Side-chain changes in a nanobody against a bacterial DUF1330 protein

A histidine on a strand of the target, a bacterial DUF1330 domain-containing protein, met the starting nanobody in two ways, through packing and through a hydrogen bond. The site around it included a largely nonpolar helical patch and several acidic loop residues. All structures and changes in binding described here were computed, and none was measured.

Target sequence: MPAYWMARARINDPVEYKKYTDLVPDIIADHGGKVLARGGDYEIMEGPDHFHRFVVIEFPTLEAGVNCFKSDEYQKAAAHRRANGAGEVQTVVVESGDATV

Starting nanobody: QVQLVESGGGLVQAGGSLRLSCAASGFTFSDYNFAWFRRAPGKEREFVAAINWKGNRTYYADSVKGRFTISRDHAKNTVSLQMNSLRPEDTAVYYCAAVDEEFGISEGELSYQYWGQGTRVTVSA

Here is the predicted structure of the unmutated complex.
């Protein structure tokens, strides 16, 4: 079943953050990810007005999304966004479907 | 080399108007979000206004809503801040800032890649 990598970010150092975002597209593609939304217009309908970059990526399975995040290549890229608080990021990978039925 | 050059600052009486301009060069203008920040004497730099790369969304600090208007001109590669009904508390150095469209708009100065040198605005009582 497809899964969705959903992330929100506040960027406190766009120079360091760009080193991360320059590497990520190839890493995502290597793990079968397809970008559905990245850096486009958004509306915060409620909650904190803190995050200003939003990403949605579809993966072929939950495992694929989780393995992408845990991979050495992704974690090396993510070091750029973690360095000195360059990015404040929340990332979740969630399986598709309605588990409430 | 990326350059942001502000102009239009000066001395104005309270209740008056000024129009600031930011000339941008050294990058593809249409790929960037722009913001104005200001620093009053003895204070930290604070957010004033922003406009997204498409020009269809604008953002304002509460203290300037209804008085200031941000705009961009893609033919001239300029961003403008029309400041009306100026007050003494608007006295500051005003800075133009830019960030790649992919990073969105933030009220935090740390979220911007490029900065101008600033233009001084003084509003006398």
């Amino acid at each position: 079943m497809p899964a969705y990598w959903m992330a929100r970010a506040r960027i406190n150092d766009p120079v360091e953050y760009k080193k991360y975002t320059d590497l990520v597209p190839d890493i995502i593609a290597d793990h079968g990810g397809k970008v559905l939304a990245r850096g486009g217009d958004y509306e915060i309908m409620e909650g904190p007005d803190h995050f200003h970059r939003f990403v949605v990526i579809e993966f072929p399975t939950l495992e694929a999304g989780v393995n992408c995040f845990k991979s050495d290549e992704y974690q090396k890229a993510a070091a750029h966004r973690r360095a000195n608080g360059a990015g404040e990021v929340q990332t979740v990978v969630v399986e598709s479907g309605d588990a409430t039925v | 080399q990326v350059q942001l050059v502000e102009s239009g600052g000066g001395l104005v009486q309270a209740g008056g108007s000024l129009r600031l301009s930011c000339a941008a060069s050294g990058f593809t203008f249409s790929d960037y979000n722009f913001a104005w920040f200001r620093r009053a004497p003895g204070k930290e730099r604070e957010f004033v206004a922003a406009i997204n790369w498409k020009g269809n969304r604008t953002y304002y600090a509460d203290s300037v809503k209804g008085r200031f208007t941000i705009s961009r001109d893609h033919a001239k590669n300029t961003v403008s801040l029309q400041m009306n009904s100026l007050r003494p508390e608007d006295t500051a150095v005003y800075y133009c800032a830019a960030v790649d469209e992919e990073f969105g708009i933030s009220e935090g100065e740390l979220s911007y890649q490029y900065w101008g040198q600033g233009t001084r605005v003084t509003v006398s009582a």

Residues are numbered sequentially along each chain, without an antibody numbering scheme. The nanobody's CDR3 loop lay against that histidine, H52, and the helical patch, while CDR2 faced the target's D41 and E43. Every mutation was made in the nanobody, on the template, meaning the best design up to that point.

The first mutant combined I105->N, S106->H, L110->F and S111->I in CDR3. In the template, I105 grazed the target's Y42 and H52, S106 rested on H52, L110 lay against N12, and S111 hydrogen-bonded to the backbone of I11. The set was predicted to destabilize the complex greatly, and no reliable binding pose emerged. Isoleucine lacks serine's hydroxyl, and the larger side chains may have crowded the interface, but no single mutation could be blamed.

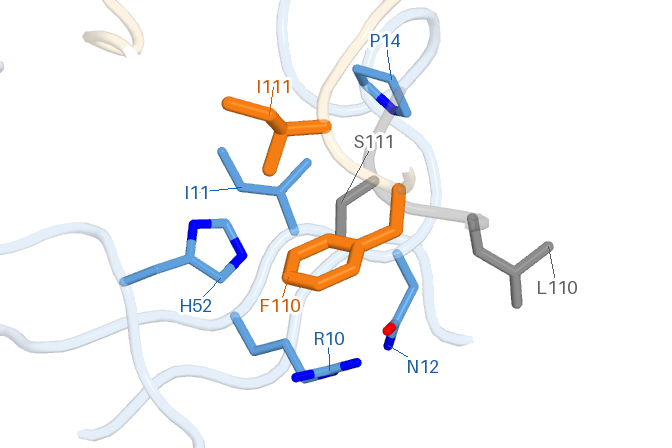
L110->F and S111->I near target R10, I11, N12, P14 and H52, with old side chains in gray, new ones in orange and target residues in blue. In every panel, a dashed line is a polar contact in that particular model; only those that persist from model to model count as bonds in the text.

G108->Y put a large aromatic ring on a CDR3 glycine that had only brushed the target's R10. A large destabilization of the complex was predicted. The mutant could not be placed with confidence, so its contacts offered no explanation. The loop, with these neighboring residues, may have been unable to accommodate the ring.

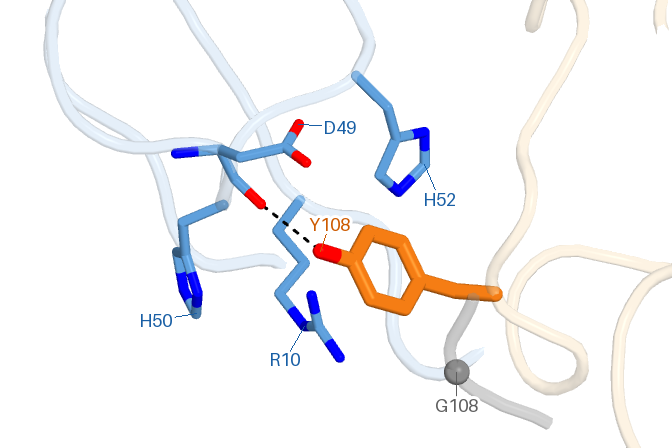
G108->Y beside target R10, D49, H50 and H52.

Another CDR3 mutant carried E102->A, F103->V, G108->D and Q113->Y. E102 had made a backbone hydrogen bond with target R53, G108 lay near R10, and Q113 rested on P14. F103 had nestled against the target's I11, P14, Y17 and K18, with a backbone hydrogen bond to H52. Together the mutations were predicted to destabilize the complex severely, leaving no dependable pose. Valine would cover much less of the nonpolar patch than phenylalanine, which was one plausible cause among several.

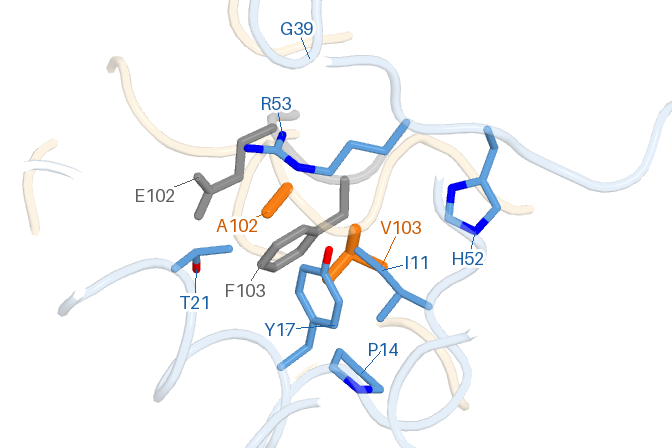
F103->V and E102->A with target residues including I11, P14, Y17, H52 and R53.

In CDR2, K54->R exchanged a lysine that formed a salt bridge with target D41. The predicted stability of the complex was essentially unchanged, and the template was kept. Arginine made the same bridge, suggesting that either positive side chain could serve.

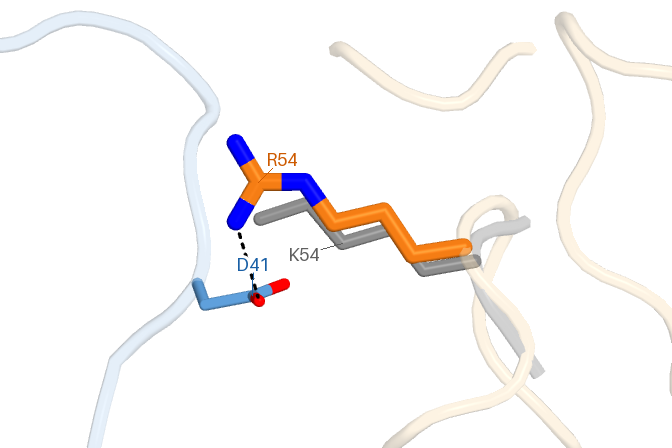
K54->R next to target D41.

The neighboring mutation W53->P removed a tryptophan that made only glancing contact with target D41. It was predicted neither to stabilize nor to destabilize the complex appreciably, and was not retained. Proline had no persistent contact with the target, so the large ring had probably contributed little.

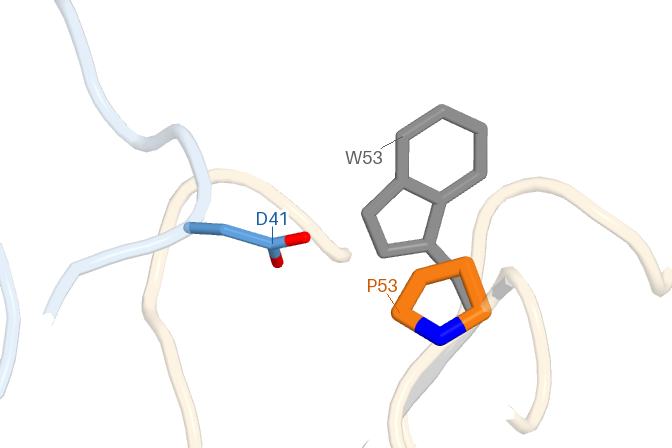
W53->P near target D41.

The next mutant joined E101->R, E107->R, G108->Y and Q113->L in CDR3. E101 had skimmed the target's G39, E107 sat close to the like-charged D49, G108 brushed R10, and Q113 lay on P14. This combination was predicted to stabilize the complex, and it became the template.

R107 now packed against target D49 and formed a salt bridge with it. Y108 lay against the target's R10 and H50 and hydrogen-bonded to the backbone of D49. L113 kept the contact with P14, while R101 still only skimmed G39. Elsewhere, I105 gained a backbone hydrogen bond to target Y42, and S111 a hydrogen bond to target H52. Turning charge repulsion into attraction was a likely benefit, although it was not tested separately. Because G108->Y alone had been strongly unfavorable, the accompanying mutations presumably allowed the loop to settle with the tyrosine in place.

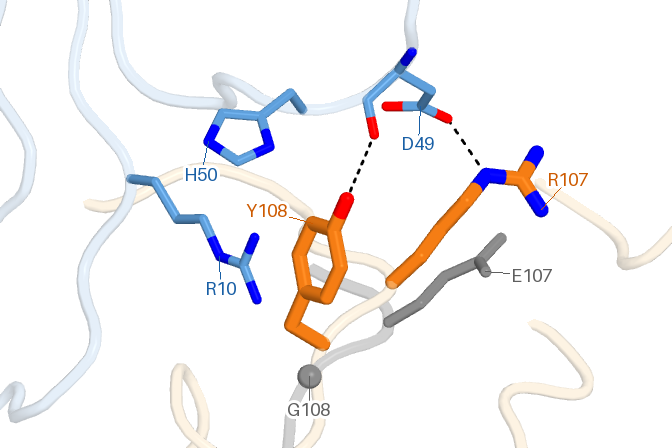
G108->Y and E107->R with target R10, D49 and H50.

On this template, S111->R replaced the serine that hydrogen-bonded to the target's H52 and to the backbone of I11. The mutation was predicted to destabilize the complex sharply, and the bound arrangement became uncertain. A small hydroxyl group can sit close to a target backbone, where the long, charged arginine probably had no room.

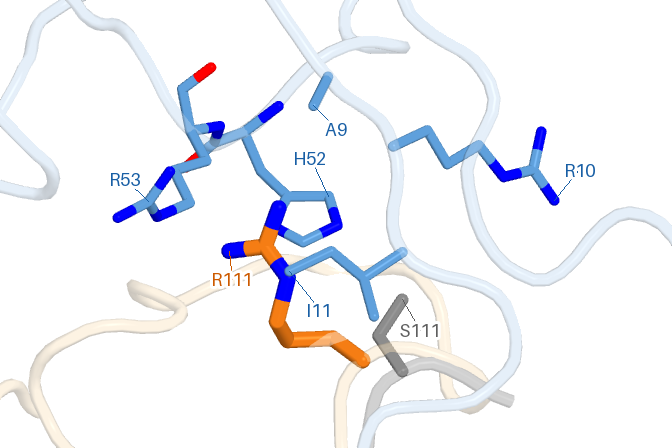
S111->R, overlaid on the template's pose, with target A9, R10, I11, H52 and R53.

F103->K put lysine in place of the ring that lay against the target's I11, P14, Y17, K18 and, in this template, T21. The complex was predicted to be greatly destabilized, with no trustworthy pose. Lysine lacks a broad nonpolar face, and it would probably have brought a positive charge into a greasy patch close to target K18.

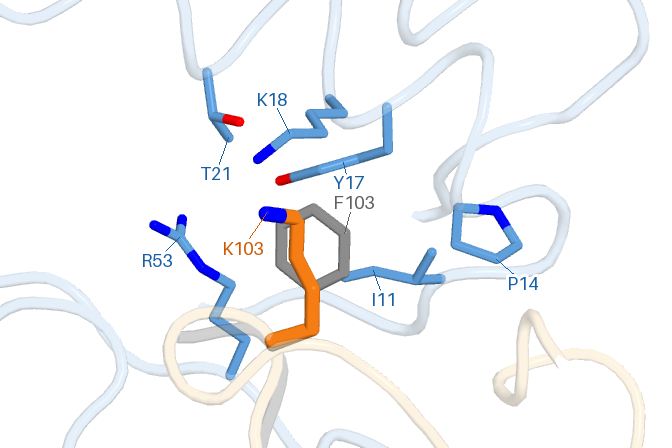
F103->K, overlaid on the template's pose, with target I11, P14, Y17, K18, T21 and R53.

R101->P, R107->P, Y108->E and L110->V were then made together. R101 had lain near target G39, R107 paired with D49, Y108 contacted R10, H50 and the D49 backbone, and L110 rested on N12. These mutations were predicted to destabilize the complex heavily, and the nanobody could not be positioned reliably. Loss of the salt bridge and the ring, a new negative charge near target D49, and prolines constraining the loop could all have contributed.

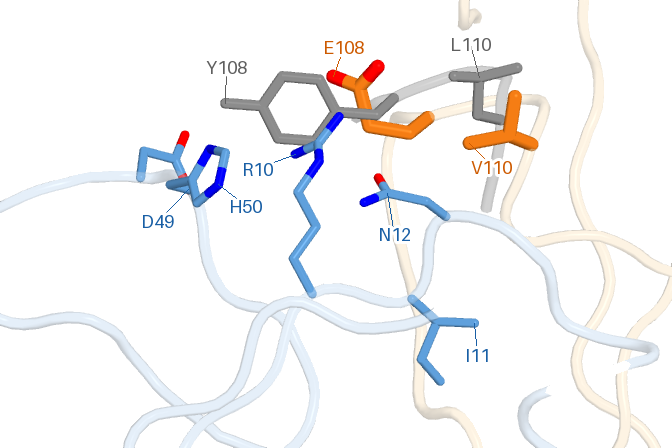
Y108->E and L110->V beside target R10, I11, N12, D49 and H50.

I105->L altered a CDR3 residue whose backbone hydrogen-bonded to target Y42. Predicted stability stayed about level, so the template kept its isoleucine. Leucine preserved the bond, as might be expected of a main-chain interaction. Elsewhere, a salt bridge from nanobody K54 to target D41 reappeared, while one that the template's D100 had made with target K18 was lost.

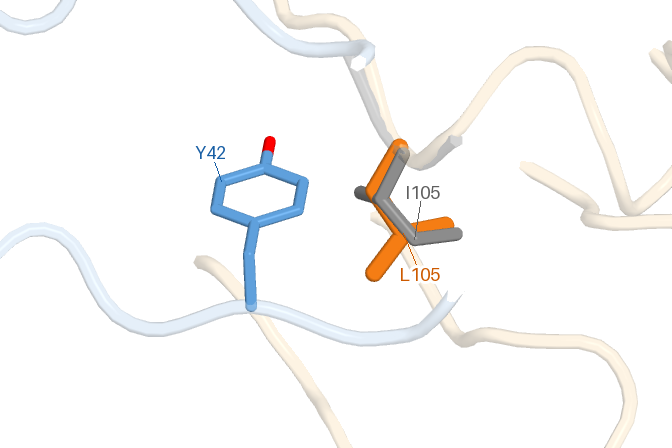
I105->L beside target Y42.

A mutant spanning CDR2 and CDR3 carried R57->N, D100->Y, F103->Q and L110->S. R57 had leaned on target D41 and formed a salt bridge with E43, D100 paired with K18, F103 covered the nonpolar patch, and L110 touched N12. The prediction was a strongly destabilized complex without a well-defined pose. Charge pairs and nonpolar packing groups were removed at once, so their effects could not be separated.

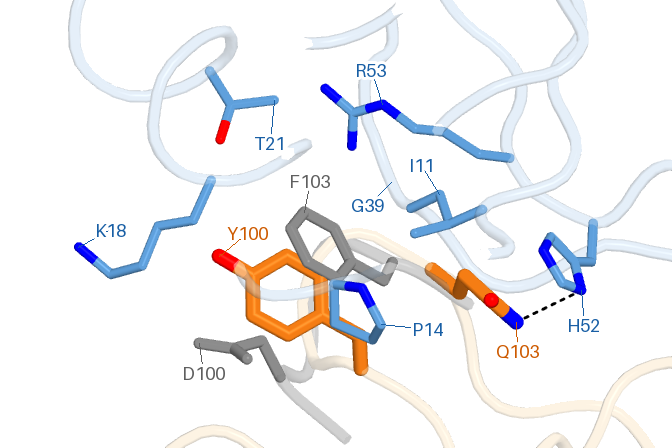
F103->Q and D100->Y with target residues including I11, P14, K18, T21 and H52.

Y59->V shortened a CDR2 side chain at the edge of target Y42. The complex was predicted to be about as stable as before, and the mutation was not carried forward. Valine lightly touched target D49. The nanobody's K54 regained its bridge to D41, R57 packed against Y42 and V99 against P14, while E102 lost a salt bridge to target R53. These shifts may have offset one another.

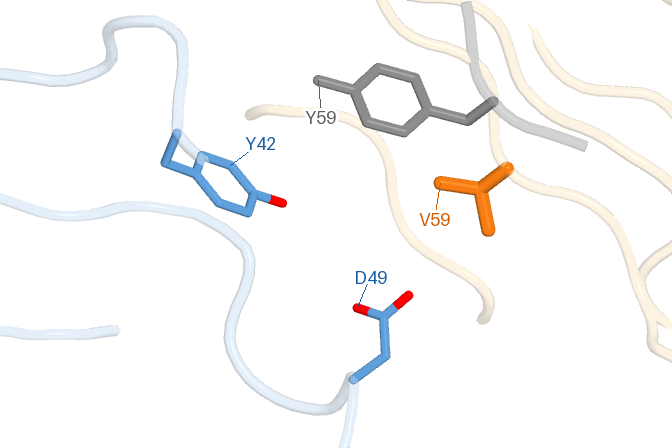
Y59->V with target Y42 and D49.

Near the beginning of CDR3, V99->I added one carbon to a side chain in marginal contact with target P14. It was predicted to stabilize the complex greatly, and this mutant became the template. Isoleucine only grazed target H52, and the salt bridge between nanobody E102 and target R53 disappeared, so the contacts did not explain the gain. The larger side chain may have supported the base of the loop.

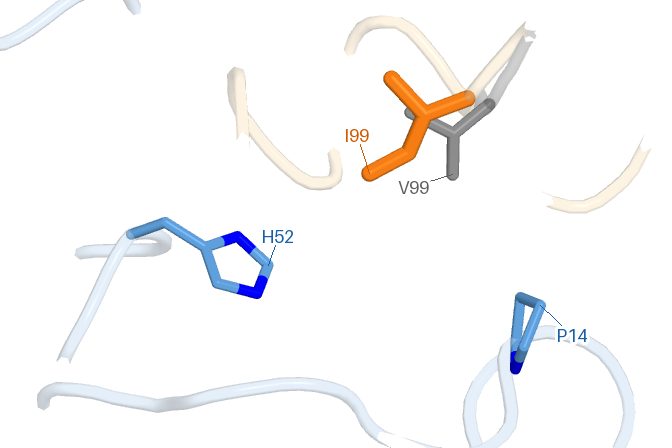
V99->I near target P14 and H52.

F103->A trimmed to a methyl group the side chain that covered the target's I11, P14, Y17 and K18. This was predicted to destabilize the complex markedly, and no pose could be assigned with confidence. Alanine adds neither charge nor bulk, so the result suggested that the phenylalanine ring itself was important.

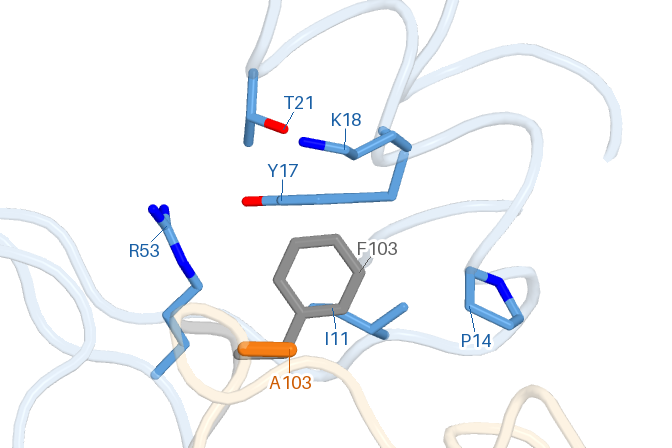
F103->A, overlaid on the template's pose, with target I11, P14, Y17, K18, T21 and R53.

N56->Q in CDR2 was combined with D100->G, F103->N and S106->R in CDR3. In this template, N56 and D100 made only slight contact with the target's D41 and K18, respectively, while F103 occupied the nonpolar patch and S106 lay on H52. The mutations were predicted to destabilize the complex severely, leaving the binding geometry unresolved. This agreed with the other replacements of F103, although a more flexible loop or crowding at target H52 might also have mattered.

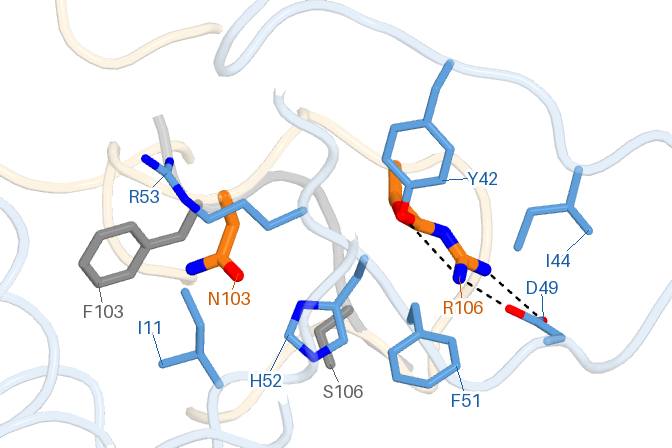
F103->N and S106->R with target residues including I11, Y42, D49, H52 and R53.

In CDR1, F34->M changed a residue with no lasting contact with the target. The mutation was predicted to stabilize the complex and was kept. Methionine made no steady contact either, but nanobody F103 again reached target T21, and G104 gained a hydrogen bond between its backbone and that of target G39. The effect was probably indirect, with the flexible methionine perhaps adjusting the packing beneath CDR3.

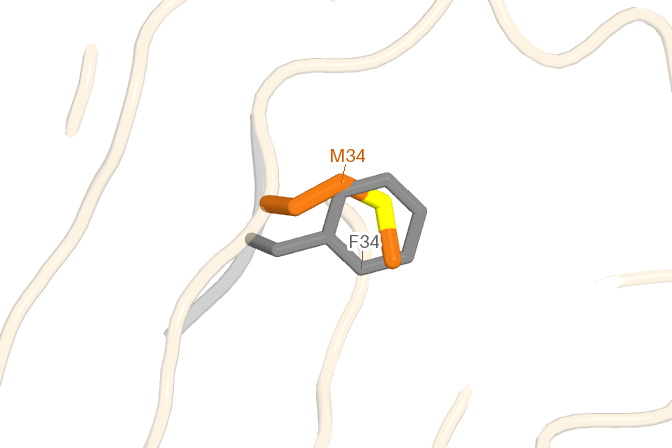
F34->M, with no target residue close enough to be drawn.

This mutant was the best design of the series, and its complex was predicted to be far more stable than that of the starting nanobody. It carried F34->M, V99->I, E101->R, E107->R, G108->Y and Q113->L, and its interface was modelled with confidence.

Final nanobody: QVQLVESGGGLVQAGGSLRLSCAASGFTFSDYNMAWFRRAPGKEREFVAAINWKGNRTYYADSVKGRFTISRDHAKNTVSLQMNSLRPEDTAVYYCAAIDREFGISRYELSYLYWGQGTRVTVSA

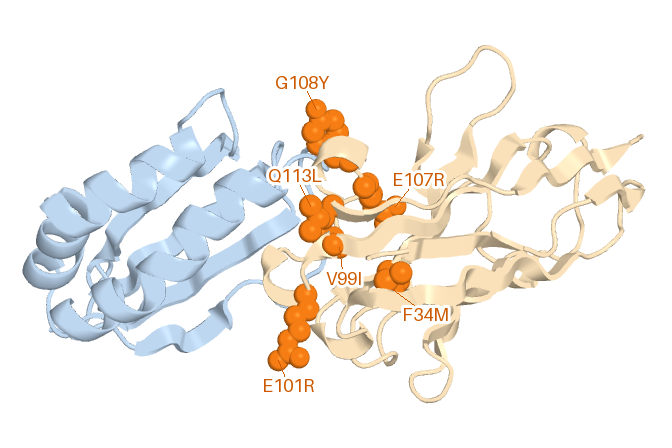
The whole final complex, with the target in pale blue, the nanobody in pale orange and side chains that differ from the start as orange spheres.

The predictions favored a binder whose CDR3 carried most of the interface, with phenylalanine at position 103 spread over the target's I11, P14, Y17, K18 and T21. They also favored a small hydrogen-bonding residue, S111, beside target I11 and H52. Arginine at 107 opposite target D49, tyrosine at 108 against R10 and leucine at 113 on P14 were favored as a group, together with R101. The nanobody's S106 and L110 packed against target H52 and N12, though neither was varied alone, and backbone hydrogen bonds from positions 102 to 105 tied the loop to target R53, H52, G39 and Y42. Nanobody D100 paired with target K18. Isoleucine at 99 and methionine at 34 were preferred despite having little or no direct contact.

CDR2 met target D41 through N52 and R57, and tolerated the single substitutions tried at 53, 54 and 59. The predictions argued against a small or charged residue at 103, a bulky charged one at 111, and tyrosine at 108 without its accompanying mutations. Less directly, they also argued against an acidic side chain facing the target's D49.